The surface that the binder covered on the SUKH-4 immunity protein from Pseudonocardiaceae was made largely of loops, with strands and helices alongside. Aspartates and glutamates were scattered across it, among small residues such as alanine, glycine and serine. All the structures and binding effects described here were computed, and none was measured.

The target had this sequence: MLDRIRDNARATALLANVFDFDLTRQDPVERVHLASGGKLQVAAGDAAGGTFFVCDGGPVLYASSEGTAGIVAEDSTAAVRLVTGLPTWQDVVACAPDVDAMRAAFEASYAELREEEPELDRLRAEVAAELELDEVPVEELLASLSVCLTELSPGFVLLNEDGDEYEPL

The starting design was an 85-residue minibinder: GKISLEELARKVYEFMEEHEAEEAEARVRALFEALEAAGLGELGREEIKAAFSSLRRIFKREKIGNLEFWRELHKLFREVRKLAQ

In silico complex, binder last:
């Protein structure tokens, strides 16, 4: 998936500028490593100093600039579906695993985002077309995010160089 | 383990002045007023985490900050957590 994005200038630009998944942002706020010793590879960053990592085995870990982290997707394809289909996903993580509460938080934050970007629905569809991705329903994305945050994340404890743990998202 | 909302606000305003983030002042004031109205005159670990998540969203929406700004905000979060021990 990441190579497909890199090879598509339009998809790269939309992901960076509209969906806050920027492949040029390769620097986390500090050096980090998995407590397990598993490999981390920087995939992208967001405009608030957060970093998406691809872990060994394929799961995508997000580390915020405020010292929180968690698995947000099972692989990079799912991560792209997450950031395009739930562009305000960070506003719903505190509600996990309550998918109904997550949906309510998403609906409110998405309405606000659409005021700032009236073309948001069209731009999402354009990214999906450029990358040959089938879009999935919001309910499926919320359920997947809930599972990643609550069931997968405990296996991916992130530490800084001083051994301090990142807190759950 | 708590920090007063007043002390947190003072540290955040000092941070914003030091890092040229005054354009977010109205939204940051609204955040602290909402926390006070919710009865959060003192904040524990979870309230501090939630406050900093809100600050991060405010600064992002105001298009404030480069990587160095986010590194400094991360340091402020750690400092406030330590004071609230």
């Amino acid at each position: 998936m990441l190579d497909r994005i890199r090879d598509n200038a339009r998809a790269t630009a939309l992901l960076a500028n509209v969906f806050d998944f920027d492949l040029t942002r390769q620097d986390p706020v500090e050096r980090v490593h998995l407590a397990s010793g598993g490999k981390l590879q920087v995939a992208a960053g967001d405009a608030a100093g957060g970093t998406f990592f691809v872990c060994d085995g394929g799961p995508v870990l997000y580390a915020s600039s405020e010292g929180t982290a968690g698995i947000v997707a099972e692989d990079s394809t799912a991560a792209v579906r997450l950031v395009t289909g739930l562009p305000t996903w960070q506003d719903v993580v505190a509600c996990a695993p309550d998918v109904d509460a997550m949906r309510a938080a998403f609906e409110a934050s998405y309405a606000e985002l659409r005021e700032e970007e009236p073309e948001l629905d069209r731009l999402r569809a354009e990214v999906a077309a450029e990358l040959e991705l089938d879009e999935v329903p919001v309910e499926e994305l919320l359920a997947s995010l809930s599972v990643c945050l609550t069931e997968l994340s405990p296996g991916f404890v992130l530490l800084n160089e001083d051994g301090d743990e990142y807190e759950p998202l | 383990g708590k920090i007063s909302l007043e002390e947190l606000a003072r540290k955040v305003y000092e941070f914003m002045e030091e890092h040229e983030a005054e354009e977010a002042e109205a939204r940051v004031r609204a955040l602290f007023e909402a926390l006070e109205a919710a009865g959060l005159g003192e904040l524990g670990r979870e309230e501090i985490k939630a406050a900093f998540s809100s600050l991060r969203r405010i600064f992002k929406r105001e298009k404030i900050g480069n990587l160095e700004f986010w590194r400094e905000l991360h340091k402020l979060f750690r400092e406030v957590r330590k004071l609230a021990q």

The binder met this surface with its third and fourth helices. From helix 3, Arg45, Arg56, Arg57, Lys60 and Arg61 formed salt bridges with the target's acidic side chains. From helix 4, Trp70 lay over the target's Ala47, Ala48 and Gly49, while His74 sat against its Val29, Glu30 and Ser65. Each step introduced mutations into the working design, meaning the best one up to that point, and was judged against it.

The first step changed Ser53 to Arg and His74 to Gln, and predicted affinity was higher. Arg53, on helix 3, brushed the target's Glu66 as the serine had, but also reached lightly toward its Gln90, Val93, Ala94 and Leu169. Gln74 kept the hydrogen bond to the backbone of target Ser65 and exchanged the one to Glu30 for one to Tyr166. Nearby, binder Arg56 gained a salt bridge with target Asp46. Either mutation could have been responsible, and both entered the working design.

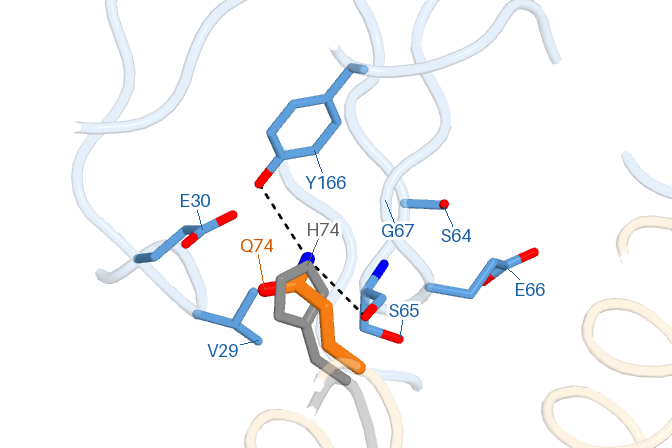
His74 to Gln near target Glu30, Ser65 and Tyr166, with the old side chain gray, the new one orange and the target's residues blue. Here and below, any dashes link polar atoms that lie close in one sampled model; the description keeps to bonds found in a majority of the models.

Next came Arg56 to Gln with Gln74 to Asp, which left the binder far less likely to bind, by the model. Arg56 had paired with the target's Asp46 and Glu66 and hydrogen-bonded to its Tyr62 and Gln90. The variant could not be placed reliably, so its contacts were unknown. Removing a positive charge and adding a negative one plausibly suited this acidic surface poorly.

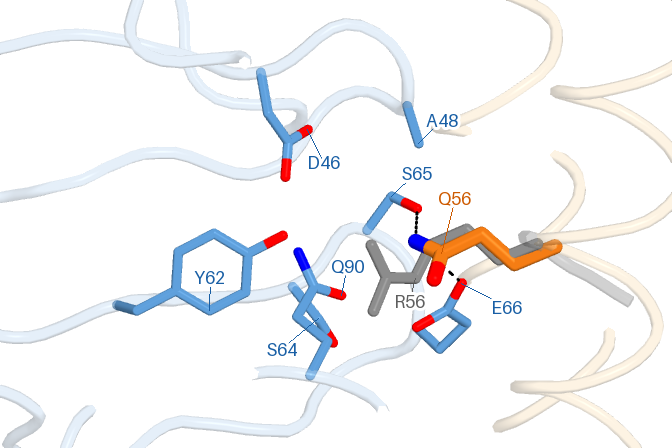
Arg56 to Gln, with target Asp46, Tyr62, Glu66 and Gln90.

Changing Arg56 to Trp and Arg71 to Tyr had a strongly negative predicted effect. Trp56 rested against the target's Ser65 and Glu66, but a neutral ring could not replace the arginine's salt bridges. On helix 4, Tyr71 lay against target Val29 and Glu30, without the old hydrogen bond to the Val29 backbone. The new aromatic contacts apparently did not make up for the lost polar ones.

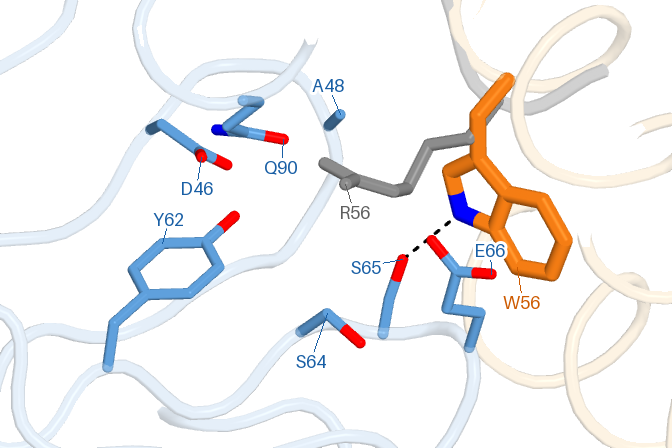
Arg56 to Trp, beside target Asp46, Ser65 and Glu66.

With Arg53 to Met and Arg81 to Phe, predicted affinity was lower. Met53 made only glancing contacts, as the arginine had. Phe81, on helix 4, stayed against target Glu167 but could no longer form a salt bridge with it. Each mutation removed a positive charge near acidic target residues, which may have been the cost.

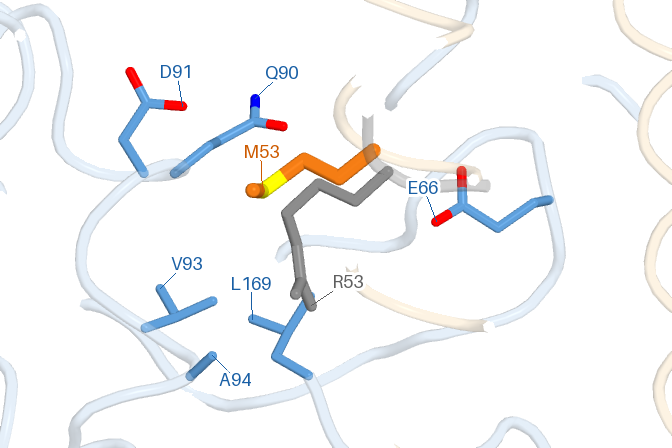
Arg53 to Met, among target Glu66, Gln90 and Asp91.

The following step, Arg53 to Ser with Asn66 to Asp, was expected to reduce affinity. The restored serine hydrogen-bonded through its backbone to target Glu66, while binder Arg56 lost its packing there and its bridge to target Asp46. Binder Asp66, in a loop, made no lasting contact. Arginine at 53 seemed useful despite its light touch, although the added negative charge could also have mattered. The working design still held only the first pair of mutations.

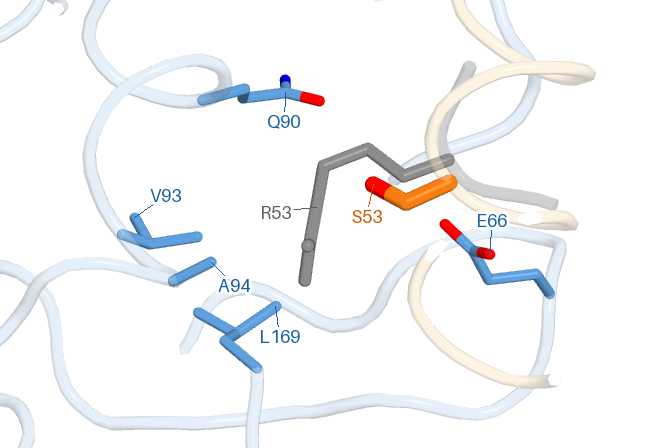
Arg53 to Ser, with target Glu66, Gln90 and Val93.

For Gly65 to Glu together with Leu73 to Phe, the predicted effect was positive. Neither old residue had engaged the target consistently. Now Glu65, in the loop between the two helices, formed a salt bridge with target Arg25 and leaned on Ala47, while the larger Phe73 reached from helix 4 to target Glu66. The broader interface probably helped, and both mutations were carried forward. Binder Arg56 lost its bridge to target Asp46 here too, so that contact alone did not decide outcomes.

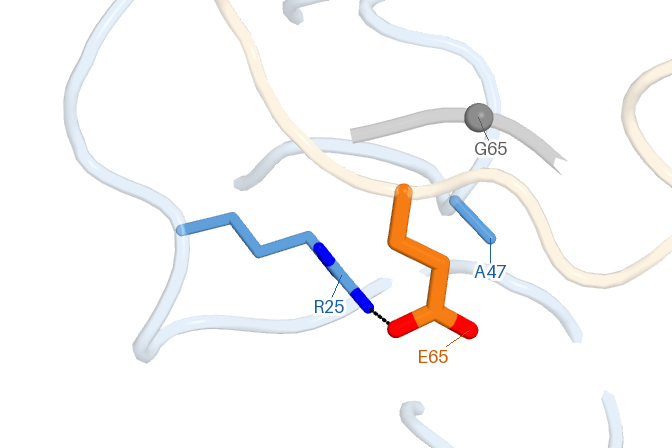
Gly65 to Glu, next to target Arg25 and Ala47.

Phe73 to Met and Gln74 to His left predicted affinity about the same. Met73 only grazed target Ser65, where the ring had lain against Glu66. His74 gave up the hydrogen bond to target Tyr166, but made one to Glu30 and packed against Val29. Losses and gains may have balanced, and the working design stayed as it was.

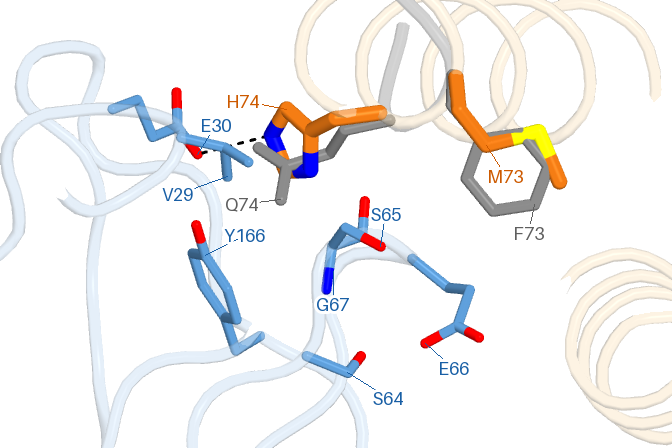
Gln74 to His and Phe73 to Met, with target Glu30, Ser65, Glu66 and Tyr166.

By the model, Glu65 to Lys with Arg78 to Lys made binding less likely. Lys78, on helix 4, preserved the arginine's salt bridge with target Glu30. Lys65 still touched target Ala47, but had only a backbone hydrogen bond to Arg25 in place of the salt bridge. A likely explanation was the positive charge now sitting beside that arginine: even on an acidic target, the local charge can matter most.

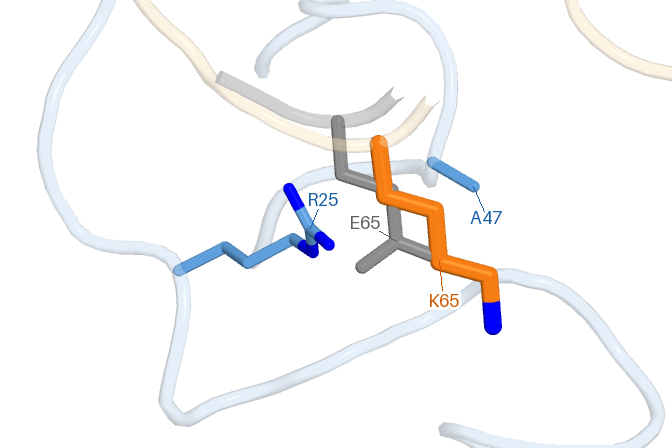
Glu65 to Lys, beside target Arg25 and Ala47.

Then Gln74 to Tyr and Phe77 to Tyr were tried, and predicted affinity was lower. Tyr74 spread across the target from Val29 to Tyr166 and hydrogen-bonded to its Glu30, while Tyr77, a turn further along helix 4, added a hydrogen bond to target Glu167. Those gains did not explain the result. The cause may have been the loss of hydrogen bonds to the target's backbone, from binder position 74 to Ser65 and from binder Arg71 to Val29.

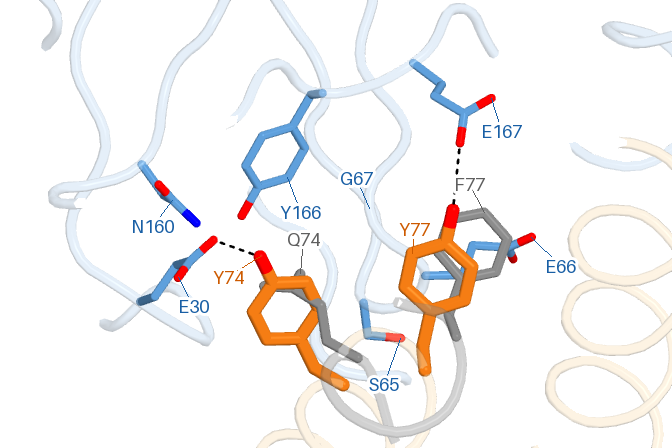
Gln74 to Tyr and Phe77 to Tyr, with target Glu30, Ser65, Tyr166 and Glu167.

Trp70 to Asn, paired with Arg71 to Phe, was expected to reduce affinity greatly. The tryptophan had covered the target's Ala48, Gly49 and Ser65, whereas asparagine reached only Ser65. Phe71 lay against target Glu30 and lacked the hydrogen bond to the Val29 backbone. Alanine and glycine leave room for a broad ring to settle close to the main chain, so uncovering them was plausibly costly, though the two mutations were not separated.

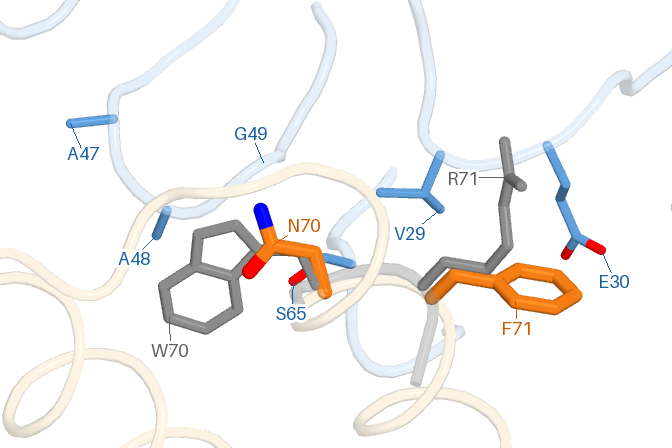
Trp70 to Asn and Arg71 to Phe, near target Val29, Glu30, Ala48 and Gly49.

On helix 3, Arg45 to His and Lys49 to Trp gave a much lower predicted affinity. His45 scarcely reached target Glu167, the arginine's salt-bridge partner. Trp49 rested on target Pro168, where the lysine had hydrogen-bonded to the backbone while lying against Thr68. Further away, binder Gln74 lost a hydrogen bond to target Ser65. Beyond the loss of charge, the bulky ring may have disturbed how the helices sat.

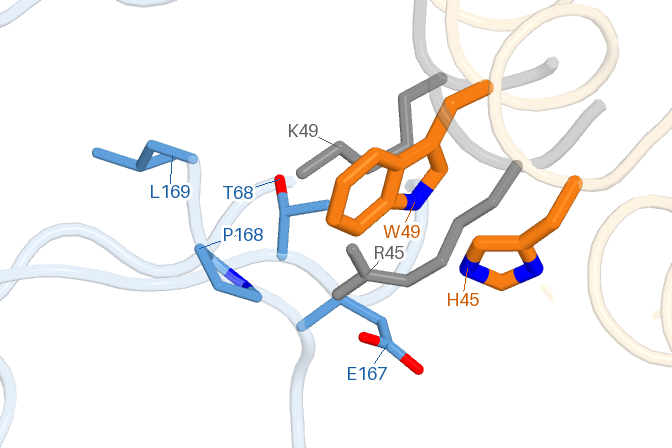
Lys49 to Trp and Arg45 to His, with target Thr68, Glu167 and Pro168.

The predicted effect of Arg45 to Leu with Glu65 to Val was roughly neutral. The salt bridges to target Glu167 and Arg25 both disappeared, while binder Arg53 gained packing against target Val93, and binder Gln74 against target Val29 and Glu66. Neither bridge therefore looked essential, and the earlier trouble with lysine at 65 looked more like repulsion than a missing partner. These mutations were not kept.

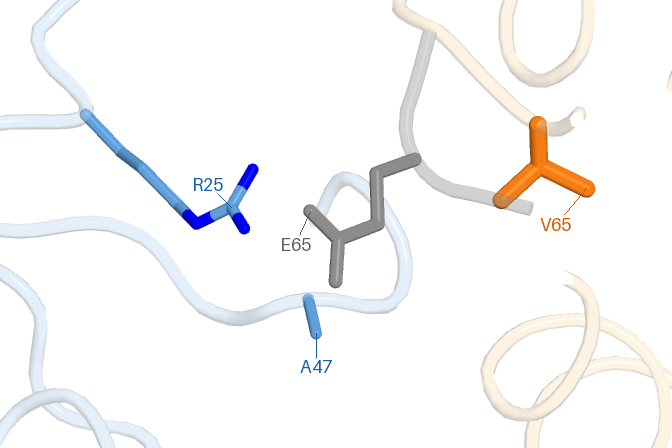
Glu65 to Val, with target Arg25 and Ala47.

Glu62 to Ala and Gln74 to Leu were expected to enhance affinity. Leu74 gave up the glutamine's side-chain hydrogen bonds but kept the main-chain one with target Ser65, and it nestled among the target's Val29, Glu30, Ser65 and Glu66. This suggested that a medium-sized nonpolar side chain suited the spot. Position 62, on helix 3, had no persistent contact before or after, yet removing a negative charge could also have helped against an acidic target. Both mutations joined the working design.

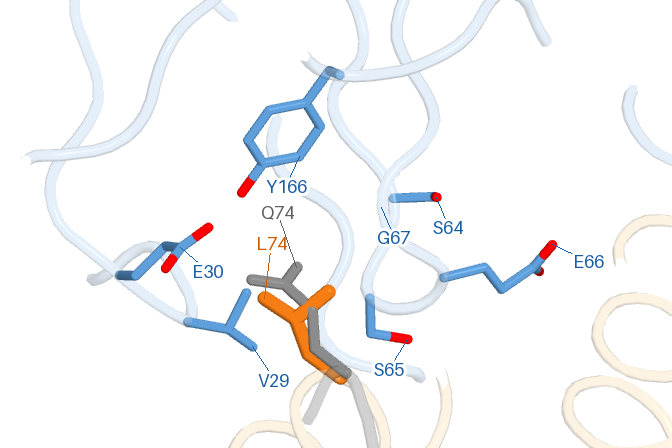
Gln74 to Leu, among target Val29, Glu30, Ser65 and Glu66.

The step from Arg56 to Pro and Lys60 to Arg had a negative predicted effect. Arg60 retained the lysine's salt bridge with target Asp20 and added contact with Ala47. Pro56 merely skimmed the target's Ala48 and Glu66, losing the bridges to Asp46 and Glu66 and the hydrogen bond to Gln90. Since proline also tends to disrupt helices, it was the likelier cause.

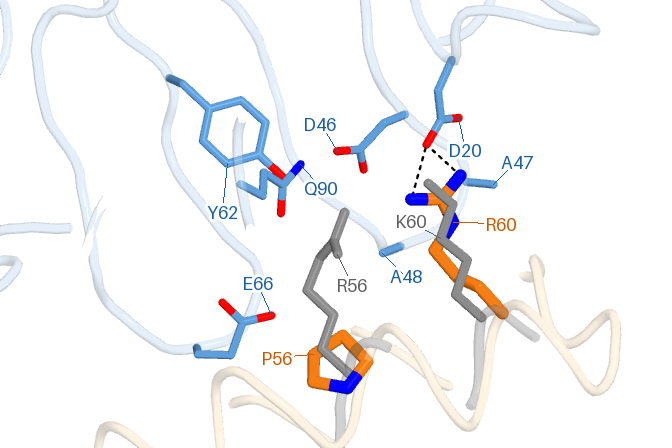
Arg56 to Pro and Lys60 to Arg, with target Asp20, Asp46, Ala48 and Glu66.

After Trp70 to Glu and Leu74 to Asn, the model found the binder far less likely to bind. No dependable arrangement of the complex emerged, so there were no new contacts to read. The old residues had supplied nonpolar packing on either side of target Ser65. Replacing both with polar groups, one of them negative, presumably undermined that packing.

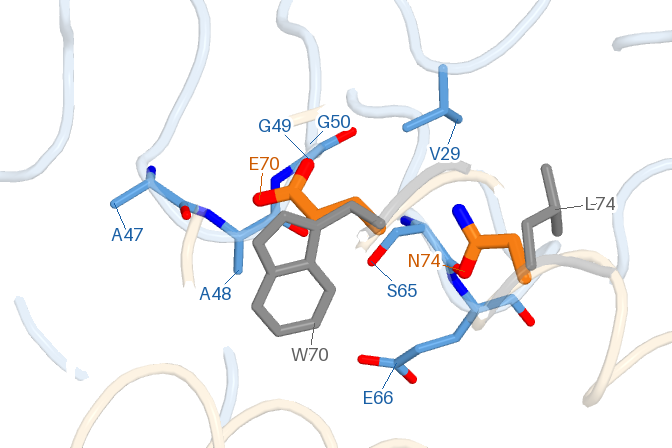
Leu74 to Asn and Trp70 to Glu, laid onto the earlier design's pose, with target Val29, Ala48, Gly49 and Ser65.

Predicted affinity hardly moved with Arg71 to Lys and Arg78 to Asn. Lys71 lay against target Val29 just as the arginine had. Asn78 lost the salt bridge to target Glu30 and only brushed Asn160, which suggested that this bridge contributed little. The working design was left unchanged.

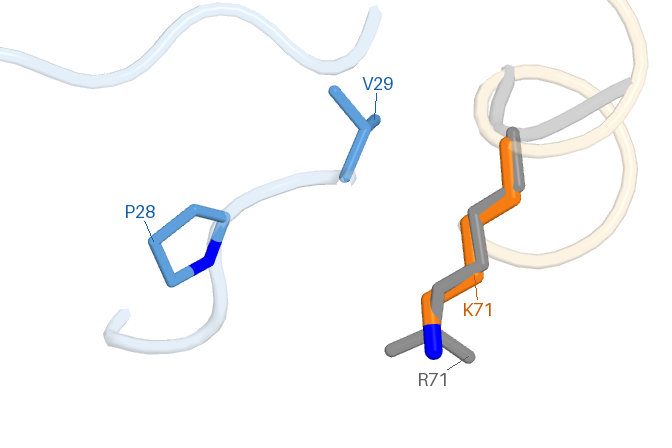
Arg71 to Lys, beside target Pro28 and Val29.

Lys49 to Ala with Phe77 to His made the binder about as likely to bind as before, by the model. Ala49 lost the contacts with target Thr68 and Pro168. His77 traded packing against target Glu66 and Gly67 for a hydrogen bond to the Glu66 backbone, and binder Arg53 gained a salt bridge with that glutamate, perhaps in compensation. The pair was not adopted, but it hinted that position 49 tolerated a small side chain more readily than a bulky one.

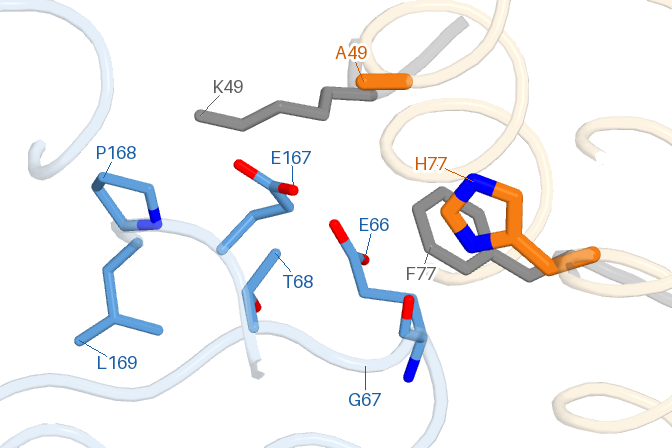
Lys49 to Ala and Phe77 to His, with target Glu66, Gly67, Thr68 and Pro168.

With Trp70 to Leu and Leu74 to Asn, predicted affinity was far lower. Leu70 still covered the target's Ala48 and Gly49, but neither reached Ser65 nor hydrogen-bonded to the Ala47 backbone. Asn74 kept contact with target Val29 and Ser65 while losing Glu30, Glu66 and the main-chain hydrogen bond. Nonpolar character alone may not have been enough at 70, although the asparagine could have shared the blame.

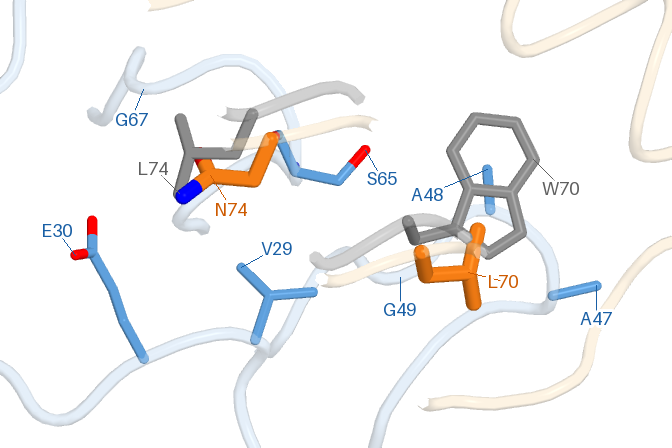
Leu74 to Asn and Trp70 to Leu, near target Val29, Ala47, Ala48 and Ser65.

The best design overall thus carried Ser53 to Arg, Glu62 to Ala, Gly65 to Glu, Leu73 to Phe and, by way of glutamine, His74 to Leu. Its predicted affinity was far higher than that of the starting design, and its interface was modelled with confidence.

Its sequence was: GKISLEELARKVYEFMEEHEAEEAEARVRALFEALEAAGLGELGREEIKAAFRSLRRIFKRAKIENLEFWREFLKLFREVRKLAQ

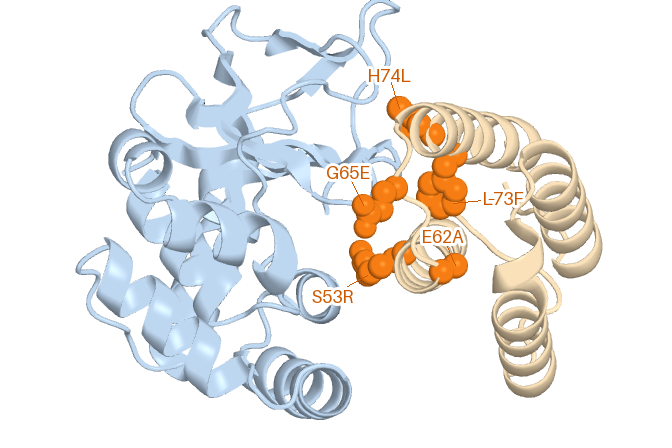
The whole final complex, with the target pale blue, the binder pale orange and the side chains that differ from the start as orange spheres.

What the predictions favored, with the caution that mutations always came in pairs, was close packing from helix 4 beside a positively charged helix 3. The packing centered on binder Trp70, over target Ala48 and Gly49, and every variant without it had a much lower predicted affinity. Around target Ser65 and Glu66, the favored binder had leucine at 74 and phenylalanines at 73 and 77, though glutamine or histidine was workable at 74, methionine at 73 and histidine at 77. On helix 3, the predictions favored Arg56 facing target Asp46 and Glu66, with Arg53 nearby. Binder Arg57, Lys60, Arg61 and Arg81 met other acidic groups, while the salt bridges from 45, 65 and 78 appeared dispensable. The things to avoid, by the model, were shrinking Trp70, replacing Arg56, putting a bulky ring at 49, using aspartate, asparagine or tyrosine at 74, and placing a positive charge at 65, next to the target's Arg25.